Biochemist: The target is an Arf-GAP domain-containing protein from rosids, possibly just one domain of it.

Target sequence: MNEKASVTKELNARHRKIIEGLLKLPENRECADCKAKGPRWASVNLGIFICMQCSGIHRSLGVHISKVRSATLDTWLPEQVAFIQCKLFVRS

Starting antibody Fv: VH: QVELVQSGAEVKKPGESLKISCKGSGYTSTSSIFGWVRQAPGKGLEWMGIIYPKYGIIRYSPSFQGQVTISADKSISTAYLQWSSLKASDTAMYYCARRGFSPSEGLKVYWGQGTLVTVSS VL: DIALTQPASVSGSPGQSITISCTGTSSDDVDFDLVSWYQQHPGKAPKLMIYEAIKRPSGVSNRFSGSKSGNTASLTISGLQAEDEADYYCSSPDRSVDTYVFGGGTKLTVL

A model of the two together, with the target as the first chain:
């Protein structure tokens, strides 16, 4: 195993489908911060979806406050996917 | 325009409590991050901590953890810094800062005018 | 647990360029892409001059520029003017202590 990362191409493809499904939920149609429609970025430690402009704000805070990932282009760690699924499930 | 107005100067004795405020105005963003910065007389700037009220995040610099309380009231766009028992070494200027983000101009950081706190016997 | 080291003072004459350095301890805890620079005149609140190492907010003169290399960020002021005389601080997130940190500050004297 490239056991260090644990993210195979197959696992990443599953994660992308999960994230795409989360983006379609009514509560994720708008940026969590500014309400811009169609967010394609996330703060994976805050468990929110945000627009590109707000993702820039979050990046400038530092990763210990907010860790930004693209919802469509980046590879997420399994625990990041699990966290955002759990947080959205508990809120809804 | 964006303005941060801090509460007025304070003269206190050791052991007294104090809560100072920083009220923001001139913006419509629902997401505001406030920070507090200390500057002792003749010394440099020190981050004390930040608060991100929307997400319930409060972070303290290690020197200030347990020494002060940072809080906010989102309904009035106000951040607070509070001591339960002041020490003479708390004599300093205290600044608040707010992070904003303009779509056309990038990051903006707005500063309050400062609150001078003097603690002496 | 990071320190950002700045020279205590620098000086220059009107019209010259000067550079102020901000050096971190060698650690993965400093993100030099996120270094900010602040100007502070006596008795005044700090003013943001550079963010994200190289970016300038609107309203800040293009005489101010930022750069980074290795574990050092730099602020360069070209065409030095008397009004540039102030204290300058770098600041960065510090992942090791879950907060931000300032450098010790640099007093710029314009001769």
């Amino acid at each position: 195993m490239n056991e260090k990362a644990s993210v195979t191409k197959e696992l990443n493809a599953r994660h992308r489908k999960i994230i795409e499904g989360l983006l379609k939920l009514p509560e994720n149609r708008e940026c969590a911060d500014c309400k811009a429609k169609g967010p394609r970025w996330a703060s994976v430690n805050l468990g929110i979806f945000i627009c590109m402009q707000c993702s820039g704000i979050h990046r400038s805070l530092g990763v210990h406050i907010s860790k930004v990932r693209s919802a469509t282009l980046d590879t997420w760690l399994p625990e990041q996917v699990a966290f955002i699924q759990c947080k959205l499930f508990v809120r809804s | 325009q964006v303005e941060l107005v801090q509460s007025g100067a304070e003269v206190k004795k050791p052991g007294e409590s104090l809560k100072i405020s920083c009220k923001g105005s001139g913006y419509t963003s629902t997401s505001s991050i406030f920070g507090w910065v200390r500057q002792a007389p003749g010394k440099g700037l020190e981050w004390m901590g930040i608060i991100y009220p929307k997400y319930g995040i409060i972070r303290y610099s290690p020197s200030f953890q347990g020494q002060v309380t940072i809080s906010a009231d989102k309904s009035i766009s106000t951040a607070y810094l509070q001591w339960s028992s002041l020490k003479a070494s708390d004599t300093a200027m205290y600044y608040c800062a707010r992070r904003g983000f303009s779509p056309s101009e990038g990051l903006k950081v707005y500063w309050g005018q400062g609150t001078l706190v003097t603690v002496s016997s | 647990d990071i320190a950002l080291t700045q020279p205590a003072s620098v000086s220059g004459s009107p019209g010259q360029s000067i550079t102020i350095s901000c050096t971190g301890t060698s650690s993965d805890d400093v993100d030099f892409d996120l270094v900010s620079w602040y100007q502070q005149h006596p008795g005044k609140a700090p003013k943001l001059m550079i963010y994200e190492a190289i970016k300038r907010p609107s309203g800040v003169s293009n005489r101010f520029s930022g750069s980074k290399s290795g574990n050092t960020a730099s602020l360069t002021i070209s065409g030095l003017q008397a009004e540039d005389e102030a204290d300058y601080y770098c600041s960065s997130p510090d992942r090791s202590v879950d907060t931000y940190v300032f450098g010790g500050g640099t007093k710029l004297t314009v001769l």

Structural biologist: The structures and binding effects are plausible, but all are computed rather than measured.

Biochemist: Numbering sequentially along each chain, what does VH Ile50 to Arg do?

Structural biologist: It is predicted to impair binding. Ile50, in CDR-H2, rests against target Ile65, whereas the mutant cannot be placed reliably on the target. A charged group probably suits that nonpolar contact poorly. Ile50 stays.

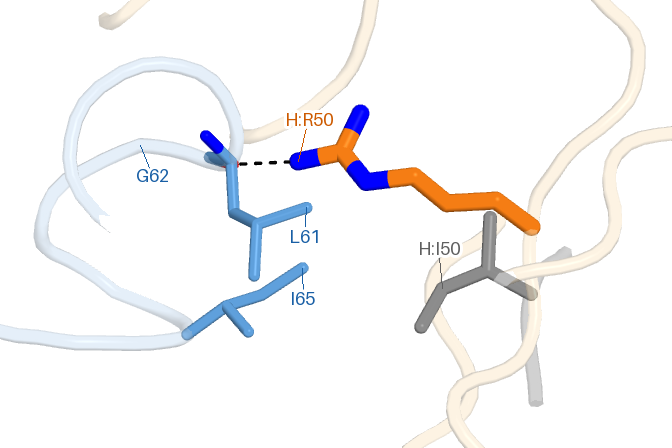
VH Ile50 to Arg near target Leu61, Gly62 and Ile65, with the old side chain gray, the new one orange and target residues blue. Dashes in these pictures mark polar contacts in a single prediction; only those that persist from model to model count as bonds in the text.

Biochemist: What about VH Leu107 to Arg, in CDR-H3?

Structural biologist: This mutation is predicted to improve binding, and it enters the parent sequence. Leucine only grazes target Ser60, while arginine lies against Gly56 and Ile57 on the same helix. Its longer side chain seems to reach surface that leucine misses.

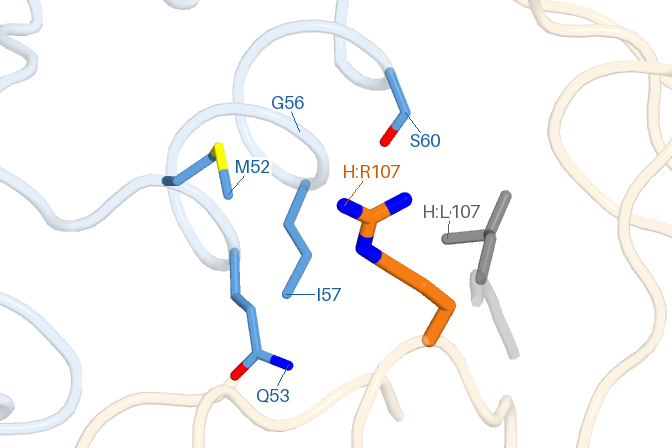
VH Leu107 to Arg, with target Gly56, Ile57 and Ser60.

Biochemist: And VH Phe101 to Gly, in the same loop?

Structural biologist: Predicted binding is severely impaired, so Phe101 remains. Its ring covers target Asp33, Cys54 and Ile57, and with glycine no dependable binding arrangement emerges. Losing the side chain and loosening the backbone could both contribute.

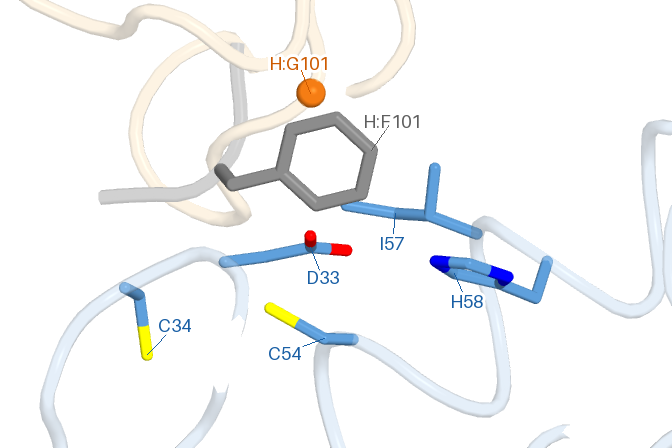
VH Phe101 to Gly, with target Asp33, Cys54 and Ile57.

Biochemist: How does VH Arg99 to Ile fare?

Structural biologist: It improves predicted binding and is carried forward. In CDR-H3, arginine touches target Ile57 and hydrogen-bonds to Ser60. Isoleucine keeps the Ile57 contact and gives up the bond. A compact hydrocarbon may match that nonpolar neighbour without the cost of stripping water from a charge.

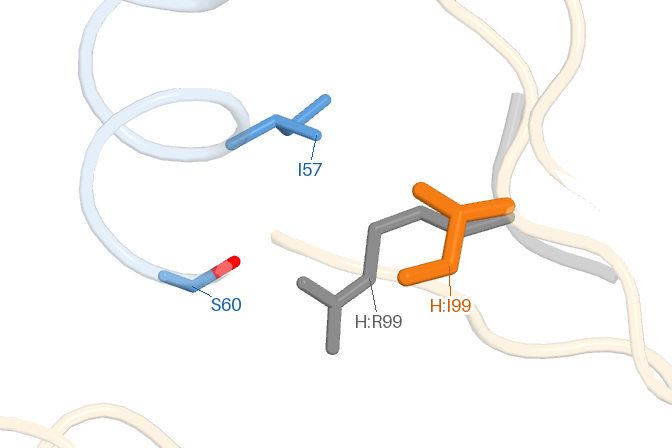
VH Arg99 to Ile, with target Ile57 and Ser60.

Biochemist: What happens with VH Tyr52 to Asn?

Structural biologist: That is predicted to impair binding greatly, and the parent sequence stands. This CDR-H2 tyrosine hydrogen-bonds to target Asp33 and His58 and presses against His58 and Leu61. The mutant gives no trustworthy model of the complex. Asparagine can form hydrogen bonds too, but is probably too small and polar to replace the ring.

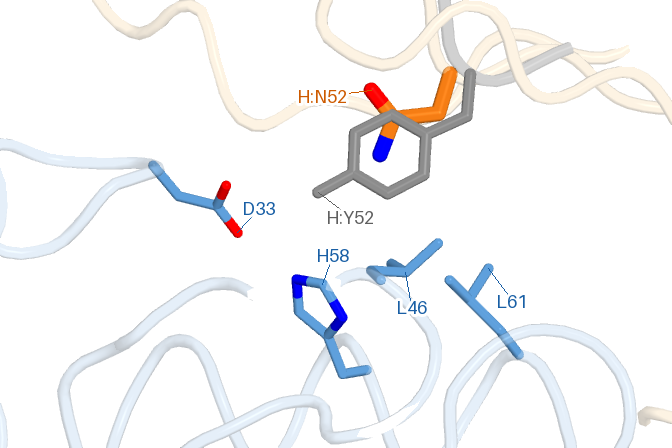
VH Tyr52 to Asn, with target Asp33, His58 and Leu61.

Biochemist: What about VH Phe101 to Thr?

Structural biologist: Predicted binding is about the same, so Phe101 stays. In the current parent sequence, the ring contacts target Asp33, Cys34, Cys54, Ile57 and His58. Threonine merely brushes Asp33, Ile57 and Leu61, and the antibody shifts. VH Ser31 and Tyr52 lose their hydrogen bonds to target Asp33, but VH Ile33 and Tyr52 now meet target Ile65, and VH Arg59 bonds to the backbone of target His64. Those gains may offset the losses.

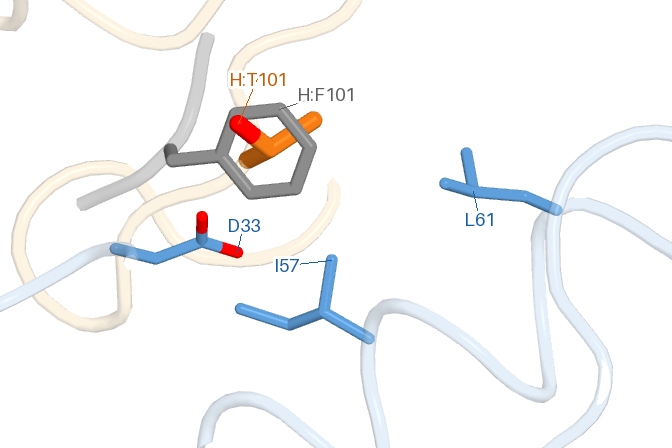
VH Phe101 to Thr, with the old binder laid onto the new pose, beside target Asp33, Ile57 and Leu61.

Biochemist: And VH Tyr52 to Phe?

Structural biologist: Binding is predicted to improve, and Phe52 joins the parent sequence. Removing the hydroxyl removes its hydrogen bonds to target Asp33 and His58, but the ring still sits on His58 and Leu61. Target Asp33 gains a salt bridge with VH Lys54 and packing from VH Tyr55. This suggests that the ring is what matters, with neighbours better placed to serve the aspartate.

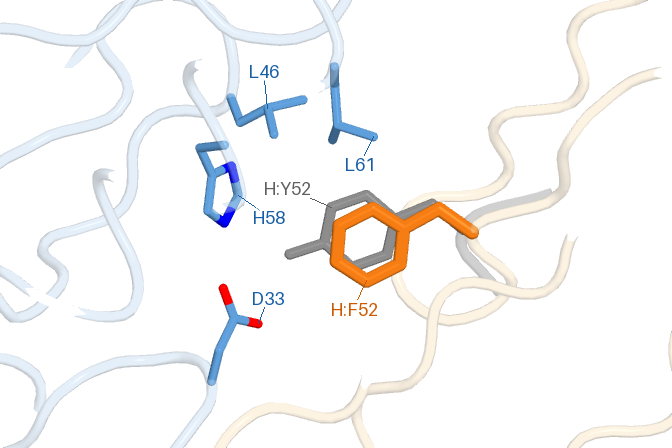
VH Tyr52 to Phe, with target Asp33, His58 and Leu61.

Biochemist: What does VL Tyr100 to His do, in CDR-L3?

Structural biologist: It is predicted to improve binding and is kept. Tyrosine leans on target Ser60 and Leu61, whereas histidine hydrogen-bonds to the Ser60 backbone. VL Leu34 loses its contact with that serine. The smaller ring may position a nitrogen well enough for the bond to outweigh the lost packing.

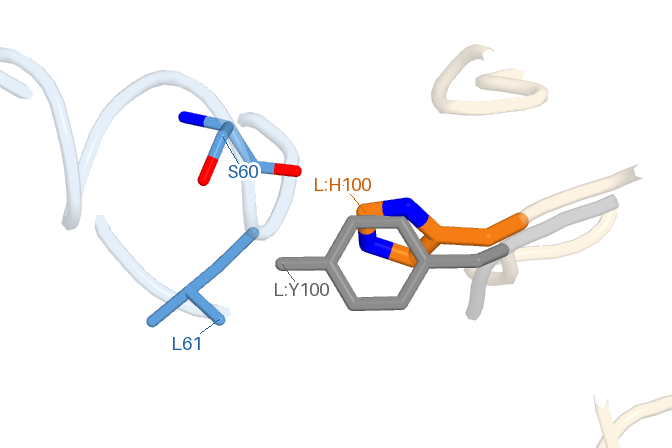
VL Tyr100 to His, with target Ser60 and Leu61.

Biochemist: How about VH Ser102 to His?

Structural biologist: It leaves predicted binding essentially unchanged and is not adopted. This CDR-H3 serine skims target Cys34 and Gln53. Histidine hydrogen-bonds to Gln53 through its own backbone, so the larger side chain apparently adds little.

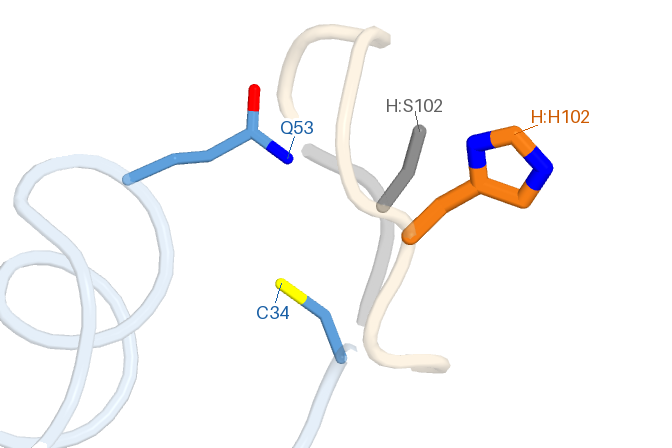
VH Ser102 to His, with target Cys34 and Gln53.

Biochemist: And VL Asp98 to Tyr?

Structural biologist: No real change in binding is predicted, so Asp98 remains in CDR-L3. Both residues lie against target His64, and tyrosine adds a hydrogen bond to it. That bond may simply replace one with water.

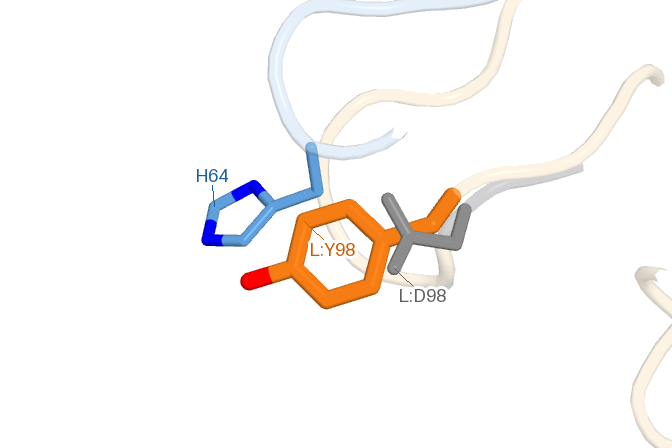
VL Asp98 to Tyr, with target His64.

Biochemist: What comes of VH Ser29 to Glu, in CDR-H1?

Structural biologist: Predicted binding holds steady, and Ser29 stays. Serine hydrogen-bonds to the backbone of target Asp33, while glutamate finds no lasting partner on the target. The bond appears dispensable.

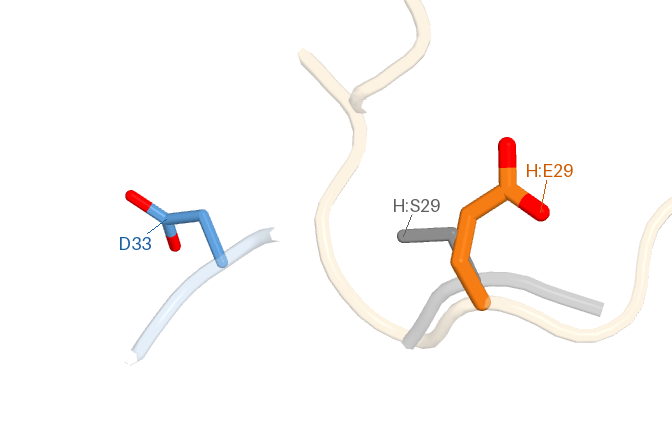
VH Ser29 to Glu, with target Asp33.

Biochemist: What about VH Ile57 to Tyr, in CDR-H2?

Structural biologist: This one is predicted to impair binding and is dropped. Tyrosine keeps isoleucine's contacts with target Leu46 and Ile65 and adds a hydrogen bond to the His64 backbone. Elsewhere, VH Arg107 gains a bond to target Ser60 and VL contacts rearrange, but VH Lys54 loses its salt bridge to target Asp33 and VH Arg59 leaves target Ile65. Accommodating the ring may cost more than the new bonds return.

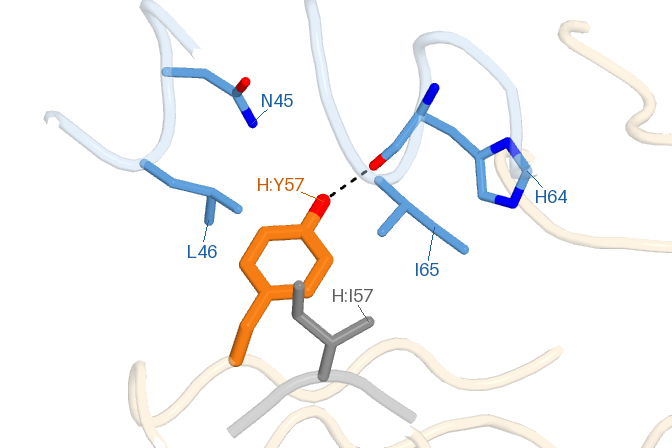
VH Ile57 to Tyr, with target Leu46, His64 and Ile65.

Biochemist: And VH Ser32 to Thr?

Structural biologist: The predicted effect on binding is neutral, and the parent sequence stands. Neither residue engages the target consistently from this CDR-H1 position. A close approach of like charges, VH Lys54 and target Lys35, disappears without evident benefit.

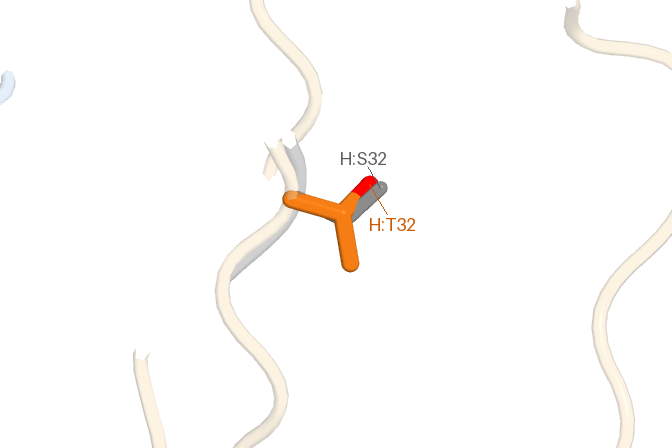
VH Ser32 to Thr, with no target residue close enough to be drawn.

Biochemist: How does VL Arg95 to Gln fare?

Structural biologist: Binding is expected to stay much the same, so Arg95 is retained. From CDR-L3, arginine only glances off target His64, and glutamine makes similarly faint contact with Gly62, Val63 and His64. Neither seems to contribute much.

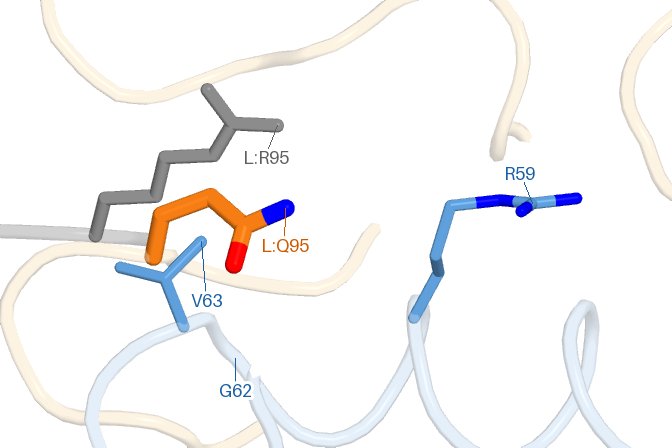
VL Arg95 to Gln, with target Arg59, Gly62 and Val63.

Biochemist: What does VH Phe101 to Tyr do?

Structural biologist: It is predicted to impair binding sharply, so Phe101 stays. The ring leaves target Asp33, Cys34, Cys54 and Ile57 for Gln53 and Gly56. VH Ile99 and Arg107 lose target Ile57, and the VH Lys54 salt bridge breaks, although VL gains contacts with target Leu61 and His64. The original site may lack room for an added hydroxyl, a problem the smaller threonine would avoid.

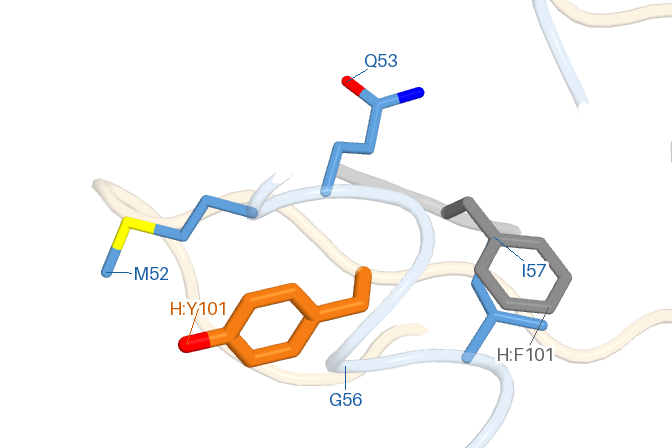
VH Phe101 to Tyr, with the old binder laid onto the new pose, beside target Gln53, Gly56 and Ile57.

Biochemist: And VH Phe52 to Trp?

Structural biologist: Predicted binding is comparable, and Phe52 is kept. Tryptophan preserves the contacts with target His58 and Leu61 and extends to Leu46 and Ile65, while VL gains some contacts and loses another. There seems to be room for a larger aromatic, but no reward for it.

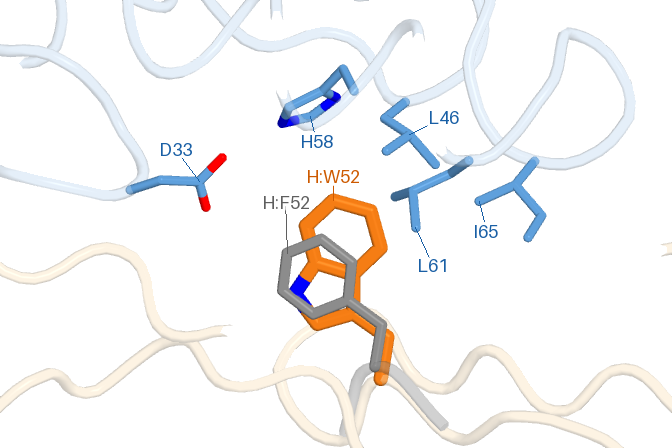
VH Phe52 to Trp, with target Leu46, His58, Leu61 and Ile65.

Biochemist: What about VH Ile33 to Trp, in CDR-H1?

Structural biologist: A large impairment of binding is predicted, so Ile33 remains. Either residue contacts target Leu61. VH Phe101 trades target Asp33 for Gln53, and VL His100 gains target Leu61. The bulky indole may nudge Phe101 out of place, but the contacts do not fully explain so large a loss.

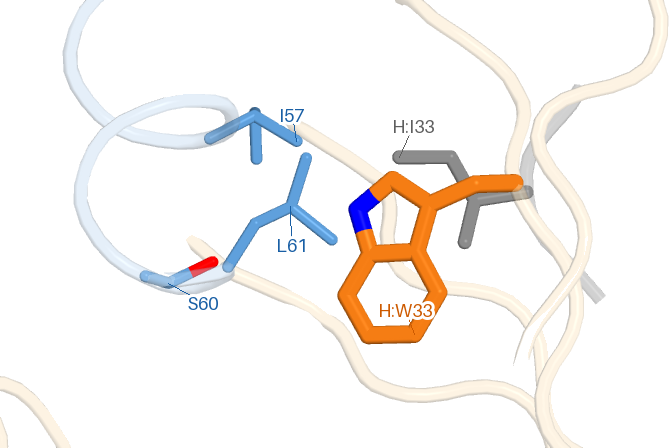
VH Ile33 to Trp, with target Ile57, Ser60 and Leu61.

Biochemist: Which sequence is best overall?

Structural biologist: The mutant combining VH Tyr52 to Phe, Arg99 to Ile and Leu107 to Arg with VL Tyr100 to His. It is predicted to bind far better than the start, and its interface is modelled with confidence.

Its sequence: VH: QVELVQSGAEVKKPGESLKISCKGSGYTSTSSIFGWVRQAPGKGLEWMGIIFPKYGIIRYSPSFQGQVTISADKSISTAYLQWSSLKASDTAMYYCARIGFSPSEGRKVYWGQGTLVTVSS VL: DIALTQPASVSGSPGQSITISCTGTSSDDVDFDLVSWYQQHPGKAPKLMIYEAIKRPSGVSNRFSGSKSGNTASLTISGLQAEDEADYYCSSPDRSVDTHVFGGGTKLTVL

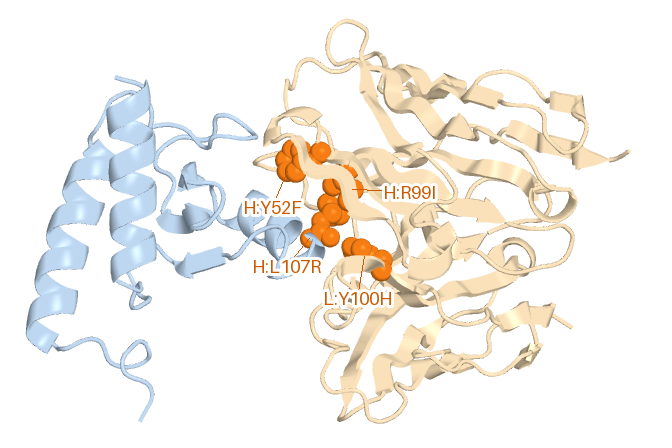
The whole final complex, with the target pale blue, the binder pale orange and side chains that differ from the start as orange spheres.

Biochemist: So what does this target want from a binder?

Structural biologist: The predictions favor nonpolar side chains over the target's helical Ile57, His58 and Leu61: phenylalanine or tryptophan at VH 52, phenylalanine at VH 101, where threonine is tolerated with a shifted pose, and isoleucine at VH 33 and 99. Isoleucine is also preferred at VH 50 and 57, near target Ile65.

Around that core, they favor polar partners. VH Arg107 and VL His100 bond to the backbone of target Gly56 and Ser60, respectively, while VH Ser31, Lys54 and Tyr55 engage target Asp33. The mutations at VH 29, 32 and 102 and VL 95 and 98 make little difference.

They disfavor arginine at VH 50 or 99, asparagine at VH 52, glycine or tyrosine at VH 101, and bulky aromatics at VH 33 or 57. An added hydrogen bond does not by itself promise better predicted binding, especially when it disturbs the surrounding fit.